Q: The target is zebrafish leucine-rich repeat-containing protein 39 (lrrc39): MTGVTVCCGTVNSIKALWETRIKKTKDDLKKEKEQKDRRAVGRLTGAWEDRIILAKLKEKIVTEEGRVILRIEKEEWKTLPPALVQLSQIQEWQLHRIGLQRIPRFISSFQSLIVLDLSRNSVTEIPKEIGKLTRLRELLLSYNRVSYVPEELGCCENLEKLELAMNRDLDELPTQLSNLKKLSHLDLSMNQFTTIPDCVVNLPSLEWLDMGSNILETLPDNIHRMEKLHTLWLPRNELEYLPDNISRMKSLDTLVLSKNKLRDIPPLMEGMSNLRFVNFRDNPLTYDVTLPDLNEDVEEEENDREMFGREFMNFYIQEARKRGSQNFTSVLNVMLEGVSETA

The starting nanobody, numbered sequentially along its chain, is: EVQVVESGGGLVQPGGSLRLSCAASGFTFSSGSYAMAWYRQAPGNQHERVAIITSKGSTNYPDSVKGRFTISRDNAKNTGYLQMNSLKSEDTAVYYCAARYWGESGYRPEFDYWGQGTQVTVSS

In silico complex, binder last:
């Protein structure tokens, strides 16, 4: 918990370094352009600039493991030039921290795209043309300014990974997102979701979901429809209760619920045999429970084996059951004694 | 300095209505990514969120108040509101306005700015 600052410390350091490199690049490009303008006065100005831009883009293309990748880092590209469509065979865009403000509509020309990684830019909209990218497997837009997702994203039938973390005004998704039959990884953390959208619950292949640092107050009662979900990150929300049906999430391995408002743990969660990591830290649980002192000879195997938090959960459930039974028995005895006295 | 101040509480009979106001200063609703929420706390209970409005204007309510409470805001007046209708005795509580901010860096998206609270009492 302490020191985990995805956005602040590391981002600021990288931003400063990146800004220095961008300035140097701009100064070099300005000098280069001025020299070329003096040499080519009055000829091929538009066509020359297009060829220069295309040549620069071709220098950004790399091939890794048989994939053609456009990789731009440490350079300012607020917009992408239309000449880029001449390189439509590109299979991956890896464009990080380039200040990109918009995904161009000509993205639809890149029919070979498998990965579109535009993380840490200034993108405000996902264009409806995204739906033409039927080979797209990964769309990575974390740390941008996207405030809505177009229904046409549901046409990306091969999409397996969608990341929209830290799009700080994002609070809803189109119902058509449930059409993504292959989506297995969804990151919606650090946004303004007040509920888990129904379209997310209806994703048939979802295995990994992060909705941490949102404003969730409840989870849907039908959460168990997420039959393949093995990892669920929900820290730093406002959850007050877990639905009993959470215990029916048969594939769930990892469940993080730290820093919520949970009062209790559903007793049926004791039977979740696949649950290996569960975190209830910093919740106002009704009972104050301290784990029994573990055998001092059991060194740190639990920490090393990553079986974190399950022992606490099970012990809490057992203690709550004991204390609840004692209270019920006491109330029943008082009621029976009162009836006897009046009779 | 970011502040929110509640007003509009008071004594009302069952079935009555009240409108709470939340005046914001030190920020504007339109200049950043702010969500605004109303919480209540009765003696001996924990805070309960009764309404939230996101920066895009989406709203959510718990079942206990859904259909009776309406959250809204007026960006021009930099003020949020909670309209409470069909009040019941169990609505008696101190009501708090809270604002959550997501800065450009997004370090800790929690409700960081709370008002001092305004008392609402529903009794015959």

A: All structures and outcomes here are computed predictions, with no experimental confirmation.

Q: What happens with Thr54→Tyr, Asn60→Ser and Trp102→Leu in the nanobody?

A: Predicted binding is greatly reduced, so the starting design remains the current lead. In CDR2, Thr54 hydrogen-bonds to target Asp171 and Asn60 rests against target Thr194, while Trp102 in CDR3 lies against target Arg168, Gln192 and Ile215. The mutant cannot be placed reliably, and the loss cannot be assigned to any one change.

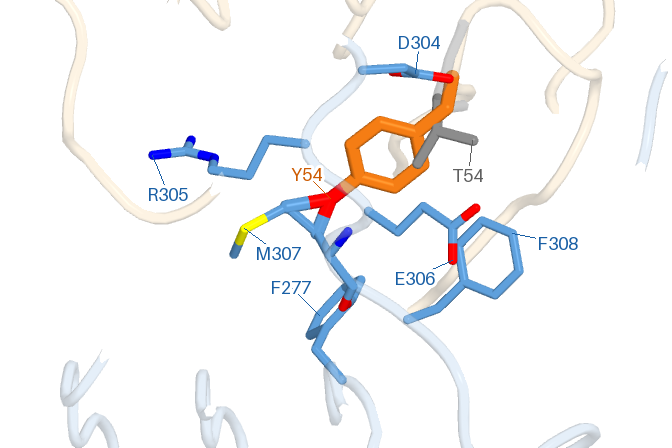
Thr54→Tyr, with the old binder overlaid on the new pose, shows the old side chain in gray, the new in orange and target residues including Phe277, Asp304 and Phe308 in blue. The close-ups each come from a single predicted structure, whose polar contacts are dashed; the discussion ignores those that don't recur across predictions.

Q: What about Trp102→Gln, Gly106→Leu and Tyr107→Ser, all in CDR3?

A: Predicted binding is essentially unchanged, and the lead stays. Gln102 still meets target Arg168 and hydrogen-bonds to the target backbone at Met190, Asn191 and Ser213. These bonds may offset the loss of the ring and of the salt bridge from binder Arg100 to target Glu238. Leu106 and Ser107 make no lasting contact.

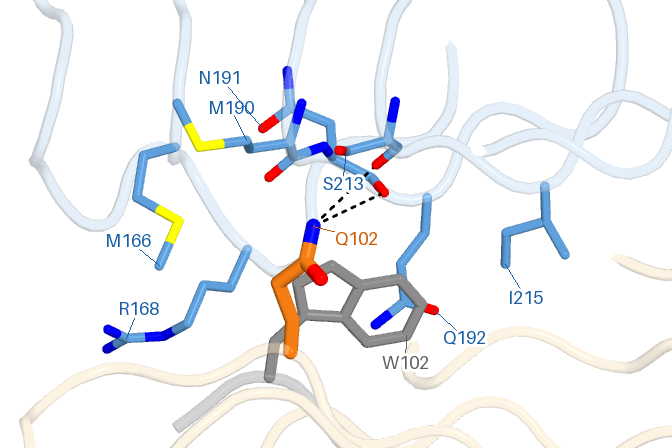
Trp102→Gln is shown among target residues including Arg168, Met190, Asn191 and Ser213.

Q: And Pro62→Lys, Tyr107→Trp and Phe111→Tyr?

A: These are predicted to boost binding, and all three enter the lead. Framework Pro62 only grazes target Glu217, whereas lysine forms salt bridges with both Glu217 and Glu240. In CDR3, Trp107 begins to brush target Asn214 and Arg236, and position 111 stays out of contact. Pairing a positive charge with two acids is a plausible cause, though it is not tested alone.

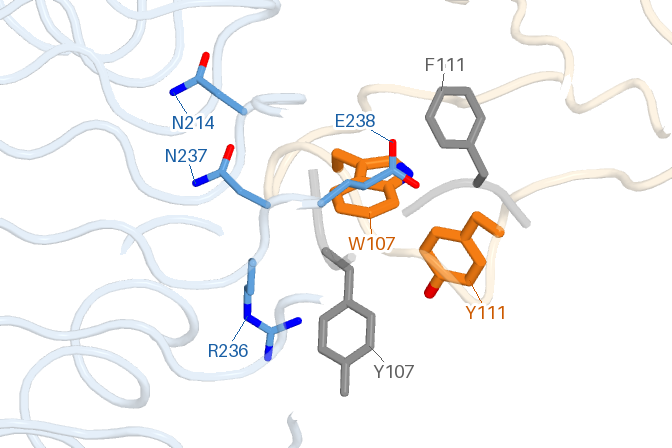
Tyr107→Trp and Phe111→Tyr appear with target Asn214, Arg236, Asn237 and Glu238, the old binder overlaid on the new pose.

Q: How do Gly32→Asp and Ser105→Tyr fare?

A: Predicted affinity stays about level, so neither is kept. Asp32 in CDR1 gains a faint contact with target Asp169, an unpromising partner for another acid. In CDR3, Ser105 skims target Met166 and Met190, while tyrosine settles against target Tyr143 without an evident net benefit.

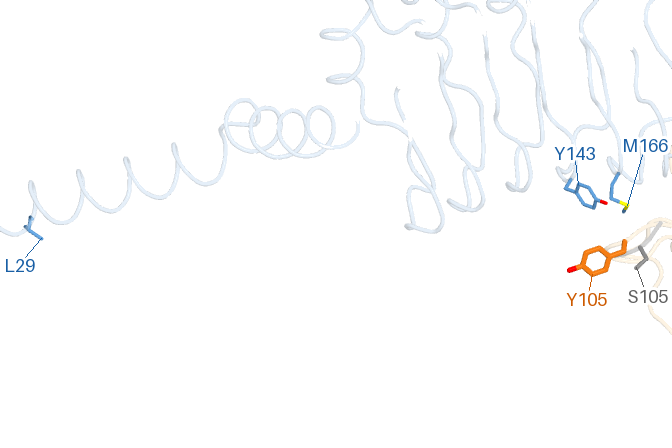
Ser105→Tyr is shown with target Leu29, Tyr143 and Met166.

Q: What if Ser105→Tyr comes with Gly103→Ser?

A: Predicted binding is again about the same, and the lead stands. Like the glycine, Ser103 in CDR3 only brushes target Met166 and Arg168. Tyr105 now lies against target Ala16 and Thr20, hydrogen-bonding to the latter. Its shifting partners suggest that it has no well-defined pocket.

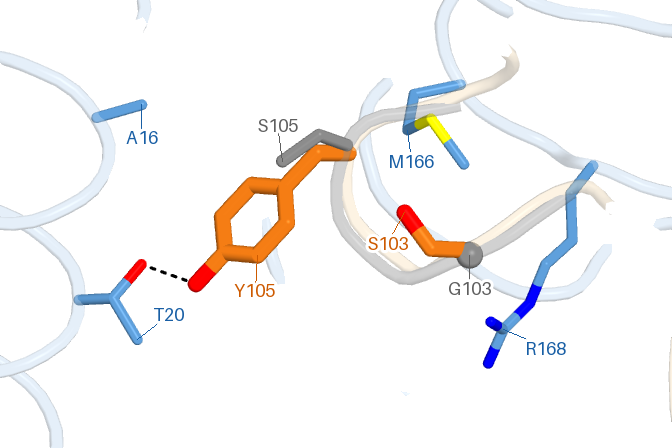
Ser105→Tyr and Gly103→Ser appear with target Ala16, Thr20, Met166 and Arg168, the old binder overlaid on the new pose.

Q: What do Ala99→Lys, Ser105→Tyr and Tyr111→Phe do?

A: This mutant is predicted to bind slightly more weakly and is set aside. CDR3 positions 99 and 111 have no stable target contact before or after, and Tyr105 skims the same methionines as serine. The contacts do not explain the small decline.

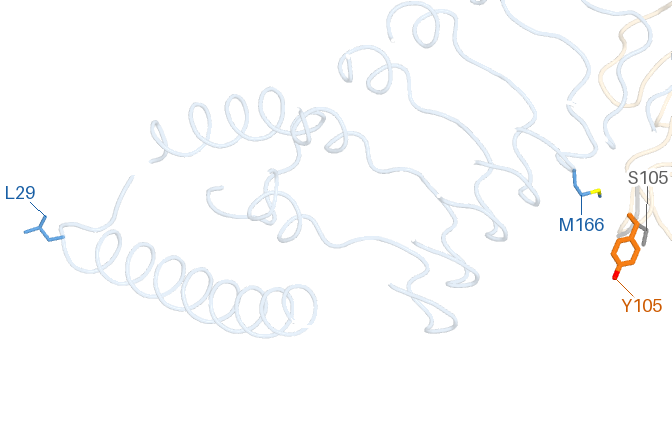
Ser105→Tyr is shown beside target Leu29 and Met166.

Q: How about Ser58→Asn with Gly103→Ser and Ser105→Tyr?

A: Predicted affinity increases slightly, making this mutant the current lead. In CDR2, Asn58 keeps the serine's hydrogen bond to target Asp171 and also fits against that residue. Positions 103 and 105 remain marginal contacts. Since those two changes are neutral as a pair, the longer asparagine may supply the small gain.

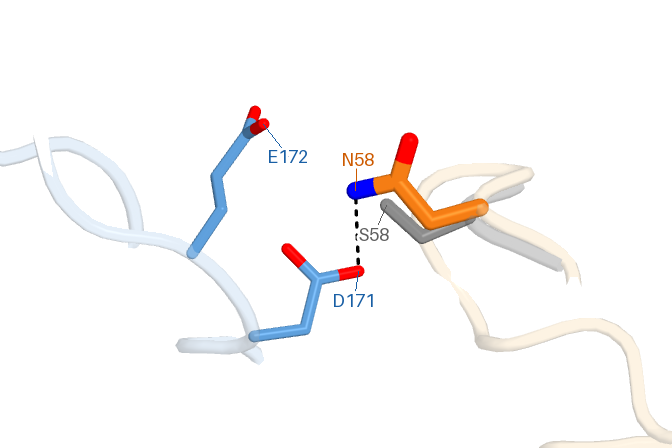
Ser58→Asn is shown with target Asp171 and Glu172.

Q: What follows from Asn58→Ser together with Ala98→Val?

A: Predicted binding is roughly unchanged, and the lead keeps Asn58 and Ala98. Serine retains the hydrogen bond to target Asp171 but loses the packing, and position 98 in CDR3 stays off the interface. Elsewhere, binder Gln46 loses target Arg263, while the binder's first two residues pick up target Glu19. Any advantage of asparagine seems small enough to be masked.

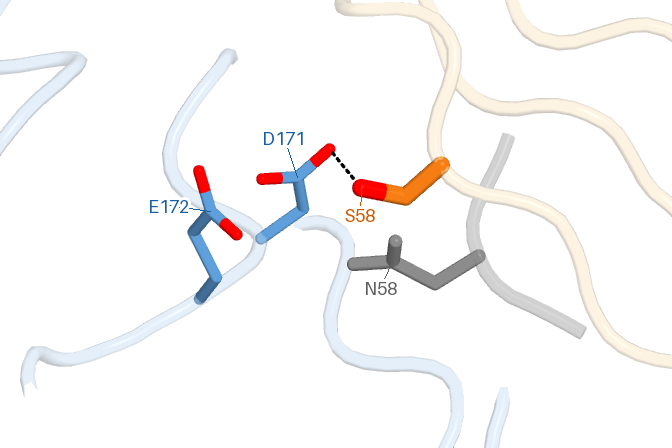
Asn58→Ser is shown with target Asp171 and Glu172.

Q: And Ser31→Gly with Gly32→Tyr, in CDR1?

A: The pair is expected to reduce affinity and is dropped. Neither position holds a target contact before or after, so the contacts offer no explanation. Moving a glycine could alter the loop's preferred shape, but that is conjecture.

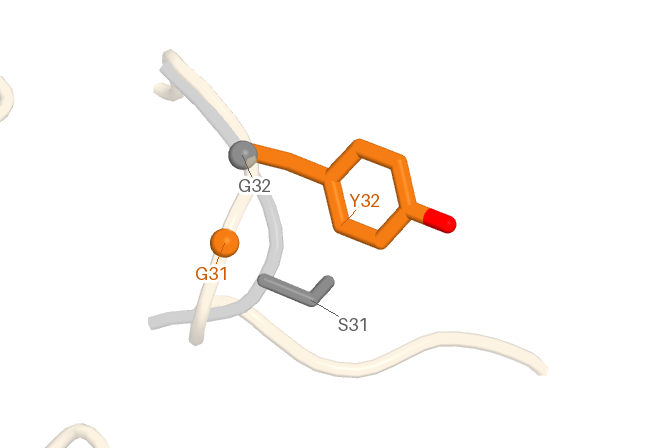
Ser31→Gly and Gly32→Tyr are shown with no target residue near enough to draw.

Q: What about Lys56→Tyr and Trp102→Tyr?

A: Predicted affinity decreases sharply, and the lead stays. Lys56 in CDR2 forms salt bridges with target Asp171 and Glu172 and hydrogen-bonds to the backbone of target Ser147. Trp102 lies against target Arg168, Asn191, Gln192 and Ile215, bonding to the Asn191 backbone. Tyrosines remove the charge at one site and shrink the ring at the other. Either could matter, but the mutant has no trustworthy pose to inspect.

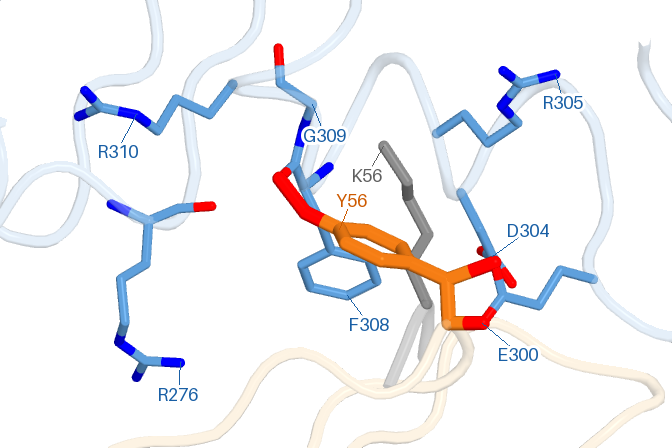
Lys56→Tyr appears with target residues including Arg276, Asp304 and Phe308, the old binder overlaid on the new pose.

Q: What comes of Lys56→Arg, Arg100→Lys and Tyr111→Met?

A: Together they are expected to enhance affinity, and all three join the lead. Arg56 keeps the lysine's bonds and also lies against target Asp169, so its broad charged group may suit this acidic cluster. Lys100 in CDR3 preserves the salt bridge to target Glu238, and Met111 remains out of contact. Binder Trp107 now nestles against target Asn214, Ile215 and Glu238, so part of the gain may be indirect.

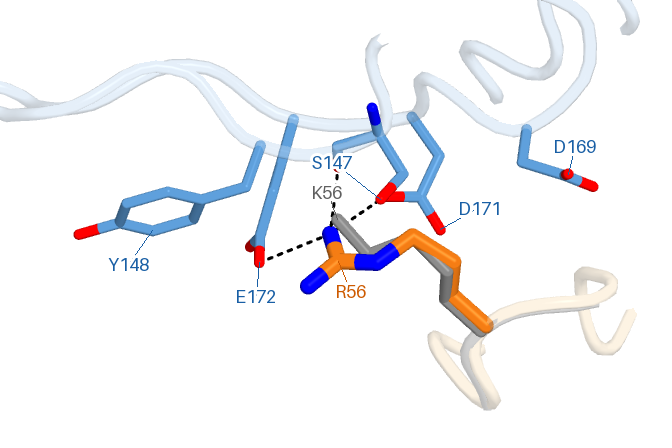
Lys56→Arg is shown with target Ser147, Tyr148, Asp169, Asp171 and Glu172.

Q: And Arg56→Lys, Lys62→Arg and Met111→Phe?

A: Predicted binding is about unchanged, so none is adopted. Lys56 retains the salt bridges to target Asp171 and Glu172, Arg62 retains those to target Glu217 and Glu240, and position 111 still has no partner. Either basic residue seems to serve at 56 and 62, which cautions against crediting Arg56 alone for the previous gain.

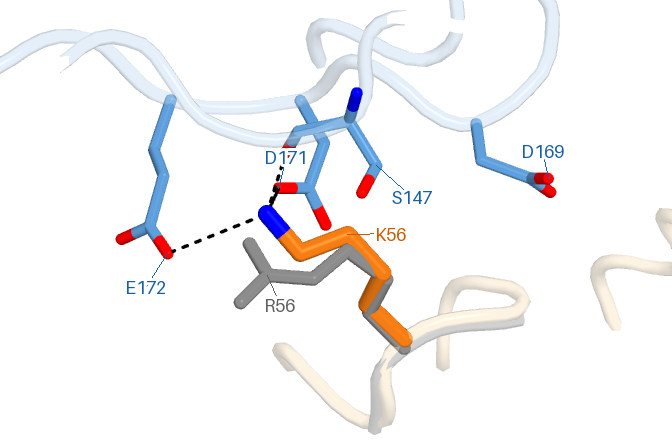
Arg56→Lys appears with target Ser147, Asp169, Asp171 and Glu172, the old binder overlaid on the new pose.

Q: How do Arg56→Leu and Pro109→Glu compare with the current lead?

A: Predicted affinity is much the same, and the lead holds. Leu56 still fits against target Ser147, Asp169 and Asp171 but gives up the hydrogen bond and both salt bridges. In CDR3, Pro109 only grazes target Arg236, whereas glutamate forms a salt bridge with target Lys261. That bridge may compensate, or packing at 56 may matter more than charge.

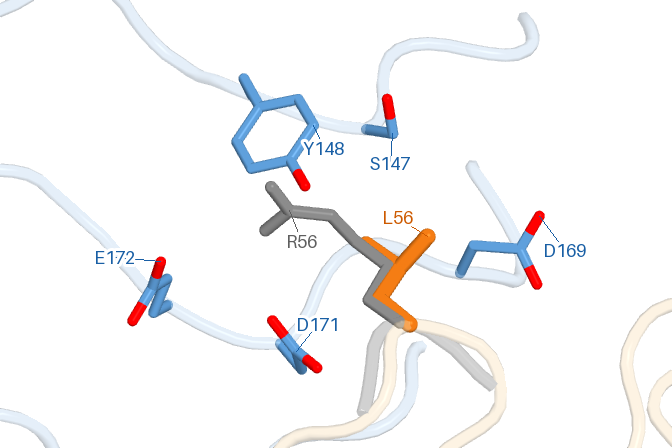
Arg56→Leu is shown with target Ser147, Tyr148, Asp169, Asp171 and Glu172.

Q: What does Trp102→Leu do alone?

A: It is predicted to diminish binding, so tryptophan stays. Leucine reaches only target Gln192, losing Arg168, Asn191 and Ile215 along with the backbone hydrogen bond. Binder Thr54 also loses its packing against Gln192. Since glutamine is tolerated in an earlier mutant, this site probably rewards reach and hydrogen bonding more than hydrophobicity alone.

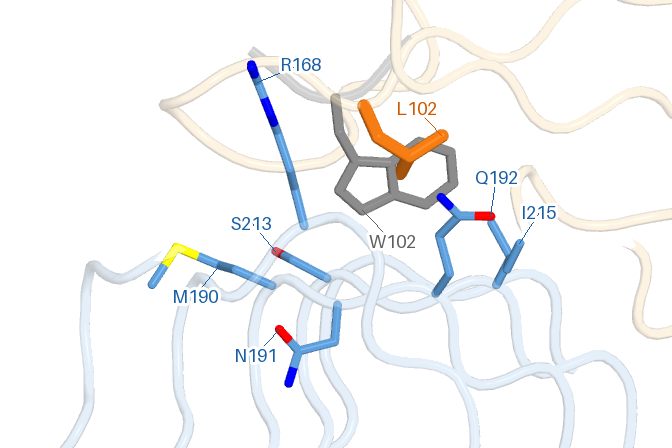
Trp102→Leu is shown among target residues including Arg168, Asn191, Gln192 and Ile215.

Q: Which design is best overall?

A: The current lead, which is predicted to bind far more tightly than the start. It carries Lys56→Arg, Ser58→Asn, Pro62→Lys, Arg100→Lys, Gly103→Ser, Ser105→Tyr, Tyr107→Trp and Phe111→Met, and its interface is modelled with confidence.

Its sequence is: EVQVVESGGGLVQPGGSLRLSCAASGFTFSSGSYAMAWYRQAPGNQHERVAIITSRGNTNYKDSVKGRFTISRDNAKNTGYLQMNSLKSEDTAVYYCAAKYWSEYGWRPEMDYWGQGTQVTVSS

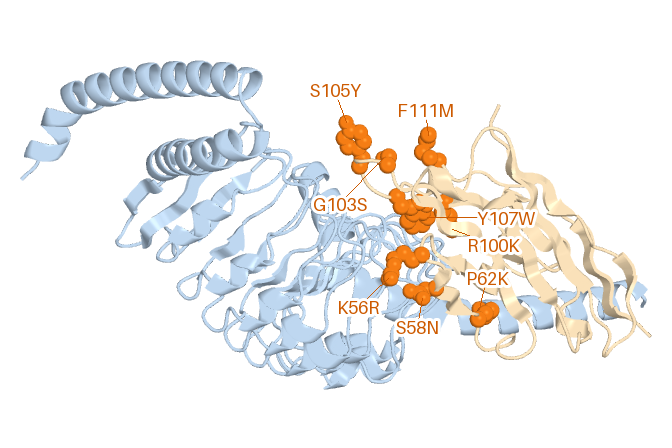
The final complex shows the target in pale blue and the binder in pale orange, with side chains that differ from the start as orange spheres.

Q: What does this target want from a binder?

A: The predictions favor basic side chains facing its acidic loops: binder position 62 at Glu217 and Glu240, 100 at Glu238, and 56 at Asp171 and Glu172, although Leu56 is tolerated alongside Glu109. Small polar binder residues at 33, 54, 55 and 58 supply hydrogen bonds to target Asp169, Asp171 and Gln192.

They also favor a side chain at 102 that both packs and hydrogen-bonds, as tryptophan does, with binder Ile52 and Trp107 joining it around target Ile215. Changes at 103 and 105 offer little by themselves. The predictions argue against leucine at 102, against Gly31 paired with Tyr32, and against putting tyrosine at 54 or 56 while also replacing Trp102.